# Nanobody recognition of a bacterial DUF1653 domain-containing protein

Target, a bacterial DUF1653 domain-containing protein: MREVKPNTTWRHFKGATAHVITVAKHSETGEELVIYECTNSENTNHKNGIYARPLDMFLSEVDHDKYPDVKQKYRFELQEIKSVVKK

Starting nanobody, numbered sequentially along its chain: QVQLQESGGGLVQAGGSLRLSCAGSGRTSIINKRAWFRQAPGKEREFVSSIGVYSGSTVYRDSVKGRFTIARDNAANAVYLQMNSLKPEDTAVYYCAAHDYEDGETYWGQGTQVTVSS

Folding the sequences together gives this model.
């Protein structure tokens, strides 16, 4: 199971960047929500801004029947800072 | 298109246990959430429990907490409801459900009868 941690950066399969702020609990239903800031969203249906998404949707796979040309397995994939070791 | 099939219902005495199963088939890769609902005669269908397919996070209605346990087997495309310490008030038709957050669709099984006698 992939864990969603605050202050991490994830790439949406349409090219947008999600900067995770926190995972919150919906006060009425108990459902967990990922709170994130979306940037570079020009190829998506959303403006840049702050959004809430159900945790299980955030962690879900791309619907490849709907998006057959997408190579990314998951809707959001963690971006890691690559270190270059210098001599 | 997702098809769901419940099993494991039956007649049990109060204080007893049952384990419900819900097998899923078809396009199950789009499903993010699995759940159990129940409906007693003359009452509205009510939420019992849910489990996140990707997170494993569970939610329970207050009246079943500590007595019911939802579990999943992703390899079998199955969800289970272990029902312990059953009460006559738990008597209902139990429905499994599967939800796709992207399209907002909910898929339902046909239901399985649970009857708890005193």

All structures and binding outcomes here are computed predictions, not laboratory measurements.

## 1. S55I+Y101L

S55I+Y101L is predicted to bind far worse than the starting design, which is the initial reference. In that design, binder S55 in CDR2 rests against target L55 and hydrogen-bonds to target D56 through both backbone and side chain. Binder Y101 in CDR3 hydrogen-bonds to target E31 and lies against E31, P54 and M57. Both replacements remove a hydroxyl, but the variant cannot be placed reliably on the target, and the two effects cannot be separated.

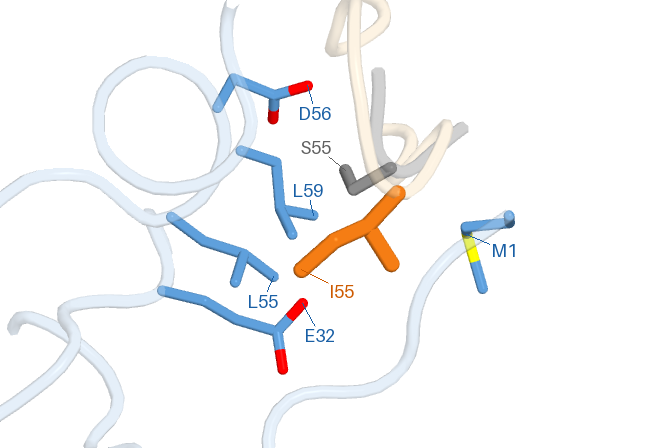
S55I laid onto the reference pose near target M1, E32, L55, D56 and L59, with the old side chain gray, the new one orange and target residues blue. Here and below, any dashes link polar atoms that lie close in one sampled model; only those that persist from model to model count as bonds in the text.

## 2. R27Y+Y101L

R27Y+Y101L is expected to be a much weaker binder than the reference. Binder R27 in CDR1 forms salt bridges with D63 and D65 in a target loop, which neutral tyrosine cannot do. The new binding geometry is uncertain. Suspicion falls on Y101L, common to both variants so far, though neither isolates it.

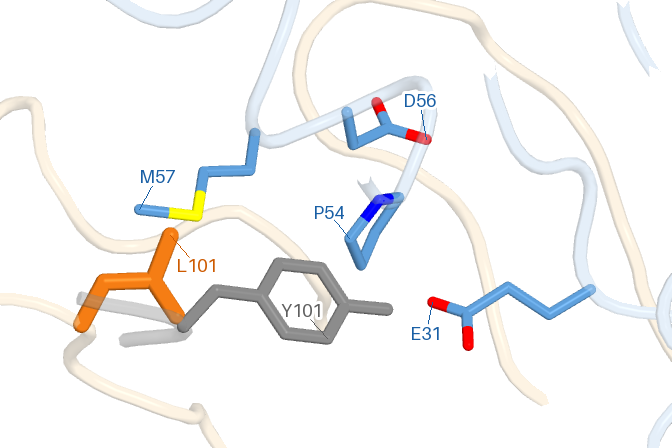
Y101L laid onto the reference pose near target E31, P54, D56 and M57.

## 3. Y54H

With Y54H, the nanobody is predicted to bind far worse. Binder Y54 in CDR2 lies across target L59, S60 and E61, hydrogen-bonds to the E61 backbone, and bonds through its own backbone to target D56. Histidine's smaller, more polar ring may cover this patch poorly, although no dependable complex emerges to show it.

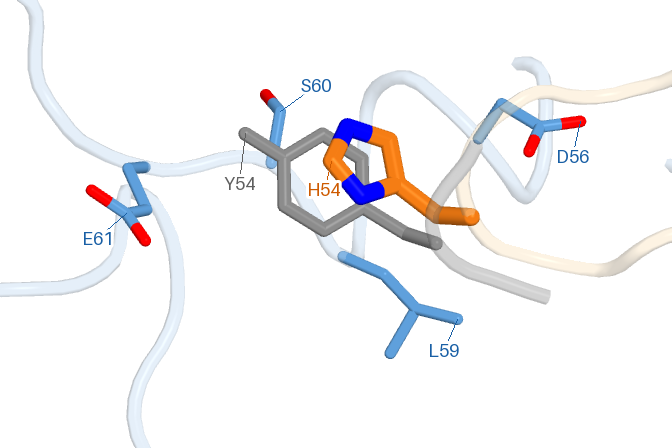
Y54H beside target D56, L59, S60 and E61.

## 4. S57Q

S57Q is expected to make a weaker binder. In the reference, binder S57 in CDR2 hydrogen-bonds to E32 on a target strand. Glutamine can also form hydrogen bonds, but its longer reach may fit awkwardly in these surroundings. Its contacts cannot be assigned with confidence.

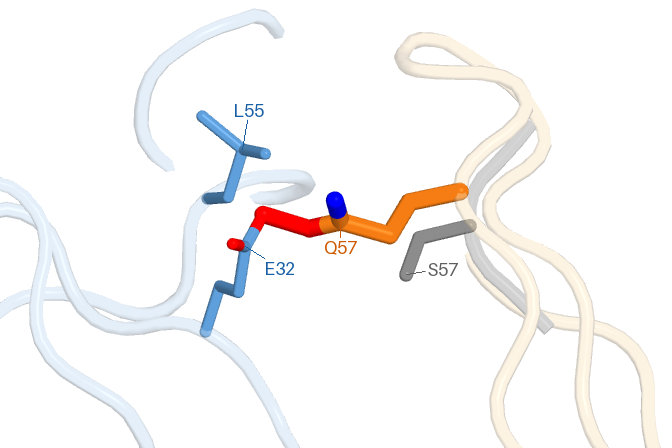
S57Q beside target E32 and L55.

## 5. S57Q+V59I

S57Q+V59I is predicted to bind better and becomes the reference. Binder Q57 lies against target E32 and hydrogen-bonds to the backbone of G30 and E32. Nearby in CDR2, binder V59 only grazes target T29 and G30, whereas the larger I59 settles against target E31. Binder E102 loses contact with target M57.

Since S57Q alone is unfavorable, V59I makes the difference, perhaps by steadying the glutamine against the strand. Whether V59I would help alone is unknown.

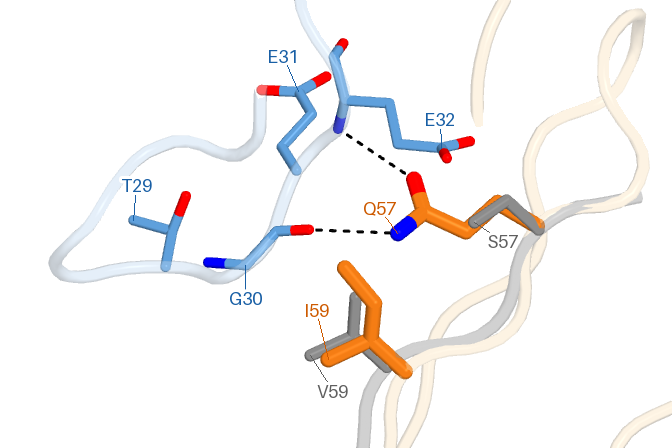
S57Q+V59I beside target T29, G30, E31 and E32.

## 6. Y54W

Y54W is expected to be a stronger binder and is carried forward. Binder W54 gives up tyrosine's hydrogen bond to the target E61 backbone, but keeps the backbone bond to target D56 and covers D56 as well as L59, S60 and E61. Binder N32 gains a hydrogen bond to the target D56 backbone, and binder Y101 renews close contact with target E31. The broader ring appears to be worth more than the hydroxyl.

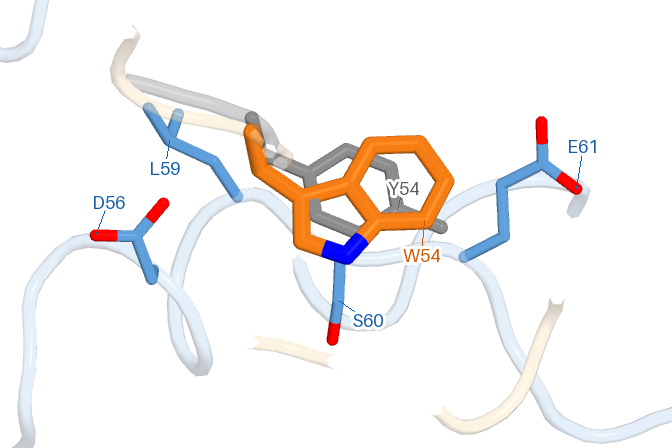
Y54W beside target D56, L59, S60 and E61.

## 7. Y101S

Y101S is predicted to bind far worse than the new reference. Serine retains a hydroxyl, but probably can neither reach target E31 nor cover target P54 and M57. This suggests that the ring matters, although the variant has no trustworthy placement.

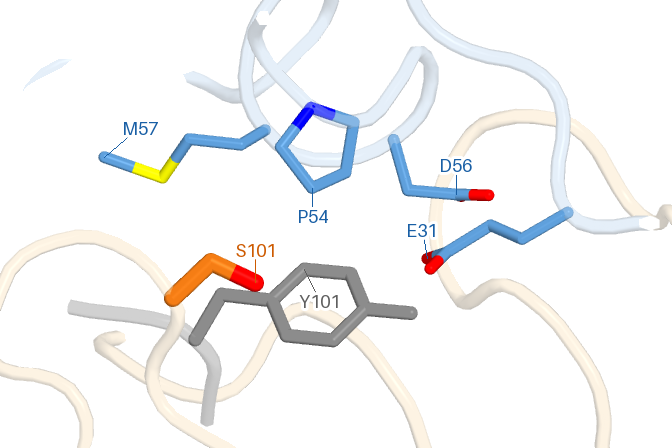
Y101S beside target E31, P54, D56 and M57.

## 8. W54P

W54P is expected to give a far weaker binder. Proline still touches target D56 and L59, but leaves S60 and E61 and has no backbone NH to donate to D56. Hydrogen bonds from binder N32 and V53 to target D56 also vanish, as does the contact of binder S55 with target L55. New contacts from binder I59 to target T29 and binder E102 to target R75 apparently cannot compensate.

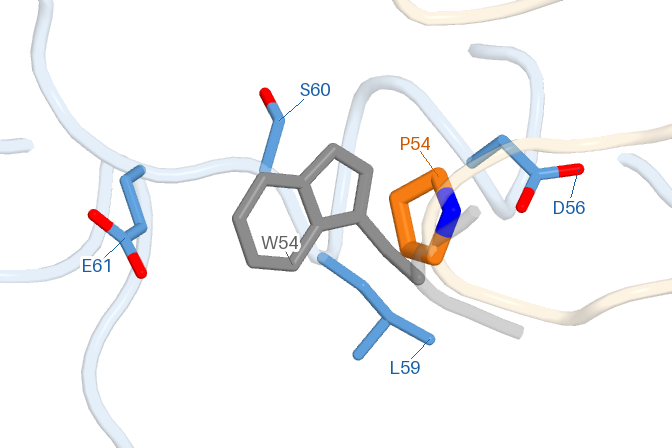
W54P beside target D56, L59, S60 and E61.

## 9. S55T

The S55T variant is predicted to bind far worse. Threonine keeps the hydroxyl that serine offers to target D56 and adds only a methyl group. The complex is too uncertain to inspect, but that branch may crowd the target helix at L55 and D56 or turn the hydroxyl away.

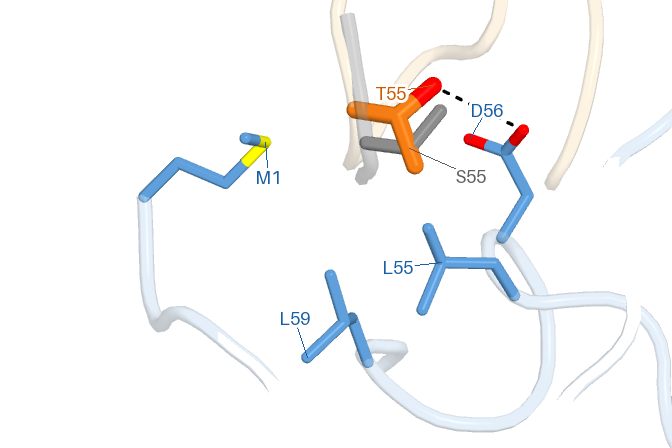
S55T beside target M1, L55, D56 and L59.

## 10. V53L+S55R

V53L+S55R is expected to be a weaker binder. In CDR2, binder L53 keeps valine's backbone hydrogen bond to target D56. Binder R55 forms a salt bridge with target E32 and leans on target L55, D56 and L59, but bonds to D56 only through its backbone. Binder N32 loses its hold on target D56, and binder Y101 sits less closely against target E31. These losses may outweigh the salt bridge, though neither change can be blamed alone.

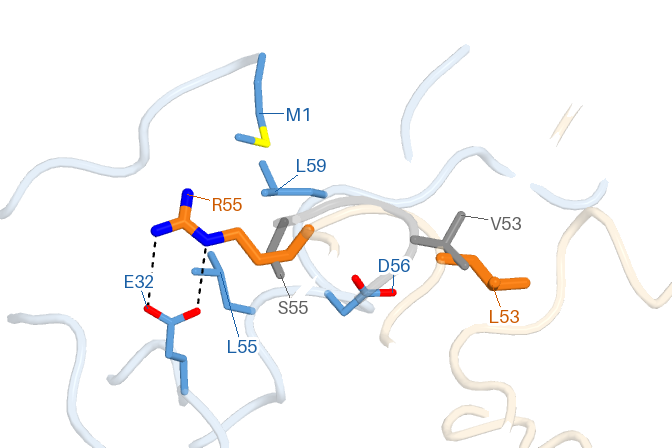
V53L+S55R beside target M1, E32, L55, D56 and L59.

## 11. H99F

H99F is predicted to bind better and joins the reference. Neither histidine nor phenylalanine at this CDR3 position touches the target consistently, so contacts do not explain the gain. An effect on the loop's shape is possible.

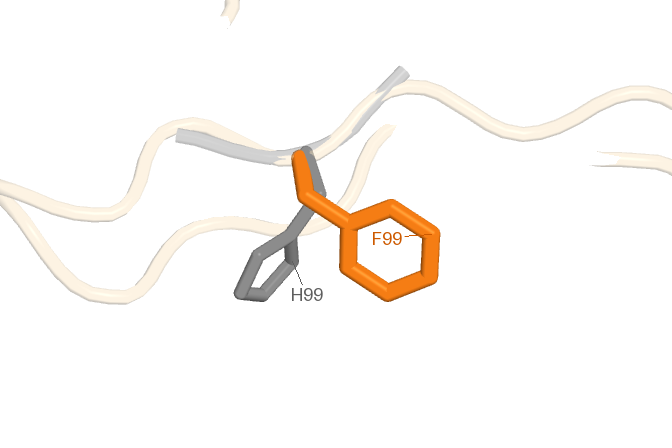
H99F, with no target residue close enough to be drawn.

## 12. T106V

T106V is predicted to bind about as well as the reference and is not kept. This CDR3 position makes no lasting target contact before or after, consistent with little effect from exchanging a hydroxyl for a methyl group.

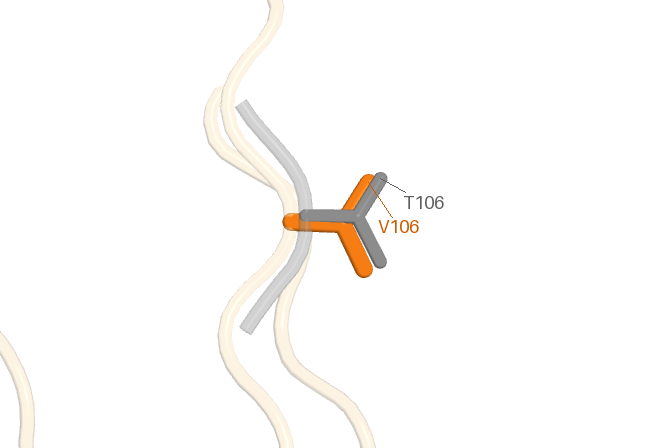
T106V, with no target residue close enough to be drawn.

## 13. E102W

E102W is expected to yield a weaker binder. In the current reference, binder E102 in CDR3 touches target M57, forms salt bridges with K66 and R75, and hydrogen-bonds to Y67. Tryptophan instead rests against target R53, M57 and R75. Binder D103 also loses its salt bridge to target K66, and binder R27 its close fit against target D65, suggesting that the bulky ring disturbs neighboring interactions.

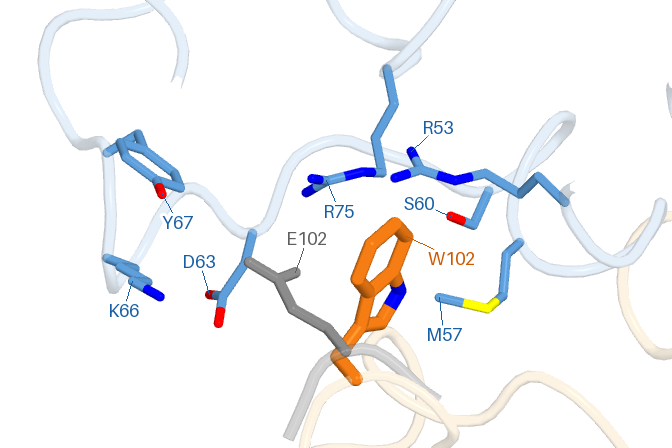
E102W beside target R53, M57, S60, D63, K66, Y67 and R75.

## 14. Y101K

Y101K is predicted to bind far worse. Lysine leaves target E31 and P54, lying along M57 and S60 and hydrogen-bonding to the E61 backbone, with its positive charge near target R75. Binder N32 loses its hydrogen bond to target D56, and binder E102 its contacts with target M57 and Y67. Charge repulsion probably compounds the loss of the ring.

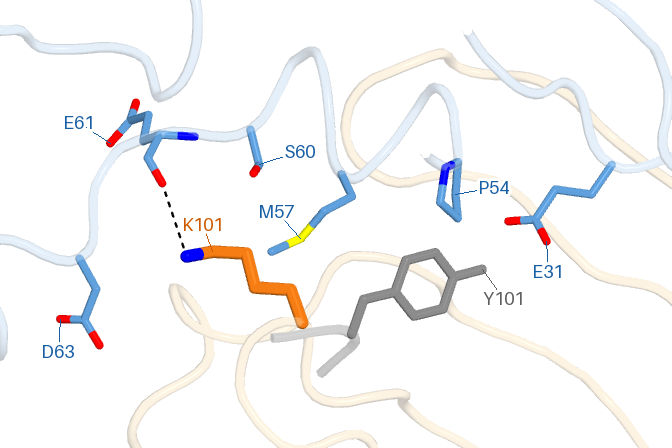
Y101K beside target E31, P54, M57, S60, E61 and D63.

## 15. S55K

With S55K, the design is expected to be a much weaker binder. Lysine might seem a natural partner for target D56, yet no reliable bound arrangement is found. As with the other replacements here, serine's small size and well-placed hydroxyl seem hard to reproduce.

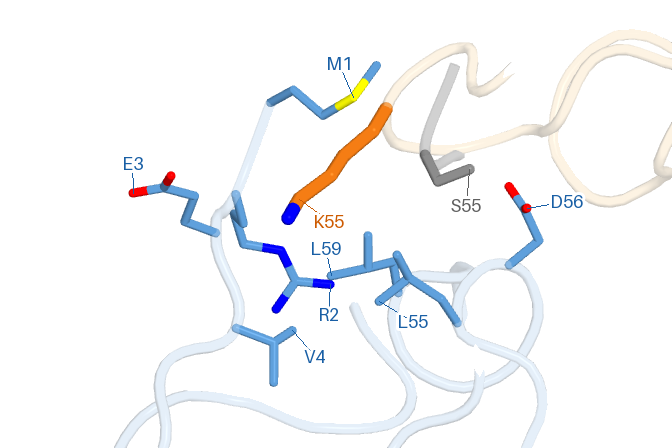
S55K laid onto the reference pose near target M1, R2, E3, V4, L55, D56 and L59.

## 16. E102P

E102P is predicted to bind far worse. Proline cannot make glutamate's polar contacts with target K66, Y67 and R75, and it also restricts the backbone. It may distort CDR3 next to binder Y101, though the variant's placement is too doubtful to tell.

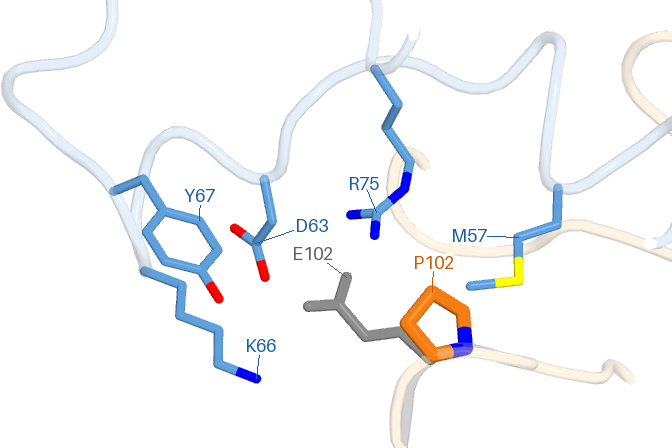
E102P beside target M57, D63, K66, Y67 and R75.

## 17. I59K

I59K is expected to make a far weaker binder. Lysine trades isoleucine's contact with target E31 for a hydrogen bond to the target T29 backbone, forming no salt bridge despite the nearby acid. Binder I30 gains contact with target D63. A compact nonpolar side chain seems to suit the target strand better than a flexible charged one.

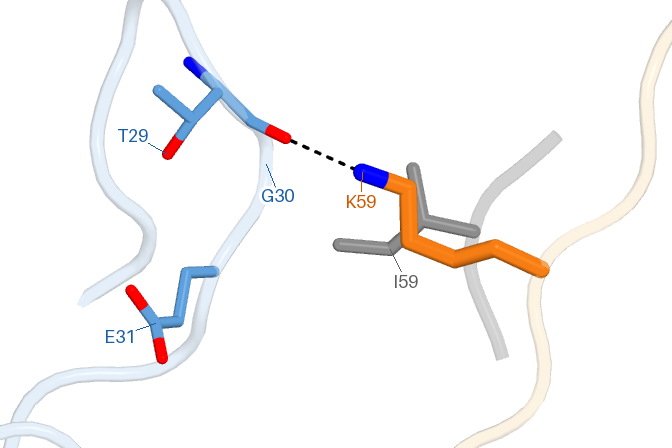
I59K beside target T29, G30 and E31.

## 18. E102A

E102A is predicted to bind about as well as the reference, which stays unchanged. Alanine only brushes target M57 and makes none of glutamate's bonds to target K66, Y67 and R75. Those bonds therefore seem to add little, perhaps because water competes for the charged groups. The penalties for tryptophan and proline more likely reflect bulk and backbone restriction.

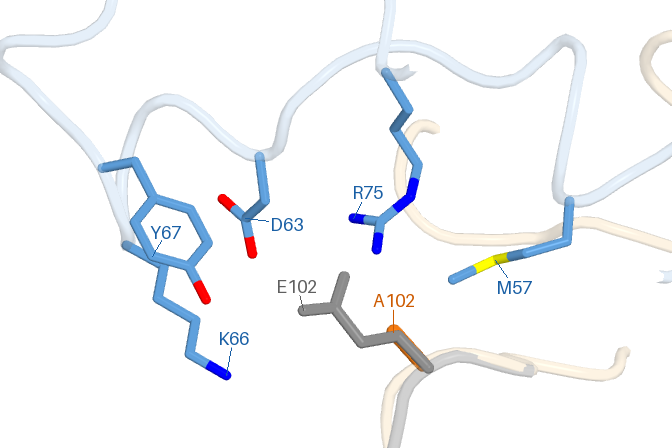
E102A beside target M57, D63, K66, Y67 and R75.

## The resulting design and the target's preferences

The best design overall carries Y54W+S57Q+V59I+H99F. It is predicted to bind far better than the starting nanobody, with moderate confidence in the modelled interface.

Final sequence: QVQLQESGGGLVQAGGSLRLSCAGSGRTSIINKRAWFRQAPGKEREFVSSIGVWSGQTIYRDSVKGRFTIARDNAANAVYLQMNSLKPEDTAVYYCAAFDYEDGETYWGQGTQVTVSS

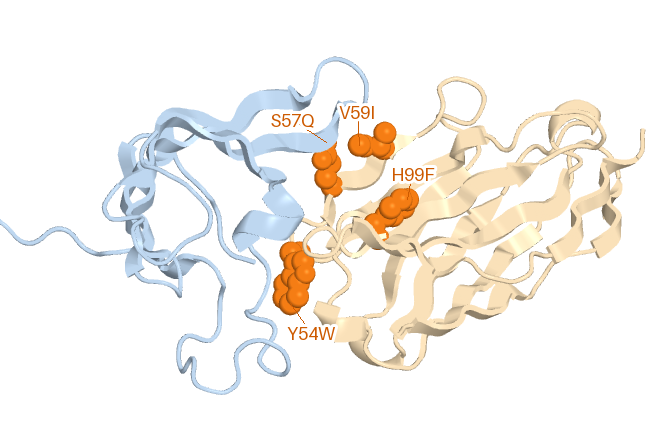
The whole final complex, with the target pale blue, the binder pale orange and side chains that differ from the start as orange spheres.

The predictions favor a CDR2 that holds target D56 through the backbone of binder residues 53 to 55, assisted by N32 in CDR1. On the binder, they favor a broad aromatic ring at 54, tryptophan being the best tried, and a small serine at 55. Glutamine at 57 together with isoleucine at 59 suits the target strand from G30 to E32.

In CDR3, they favor tyrosine at 101, spanning target E31, P54 and M57, and phenylalanine at 99 for reasons the contacts do not reveal. Binder position 102 accepts glutamate or alanine. Binder R27 and D103 complement the charges on the target loop from D63 to K66, although neither is tested alone.

The predictions argue against binders with proline at 54 or 102, histidine at 54, larger side chains at 55, lysine at 59, nonaromatic replacements at 101 or tryptophan at 102. Although the site is rich in acidic residues, every variant that adds lysine or arginine is predicted to bind worse, so close fit appears to matter more than added positive charge.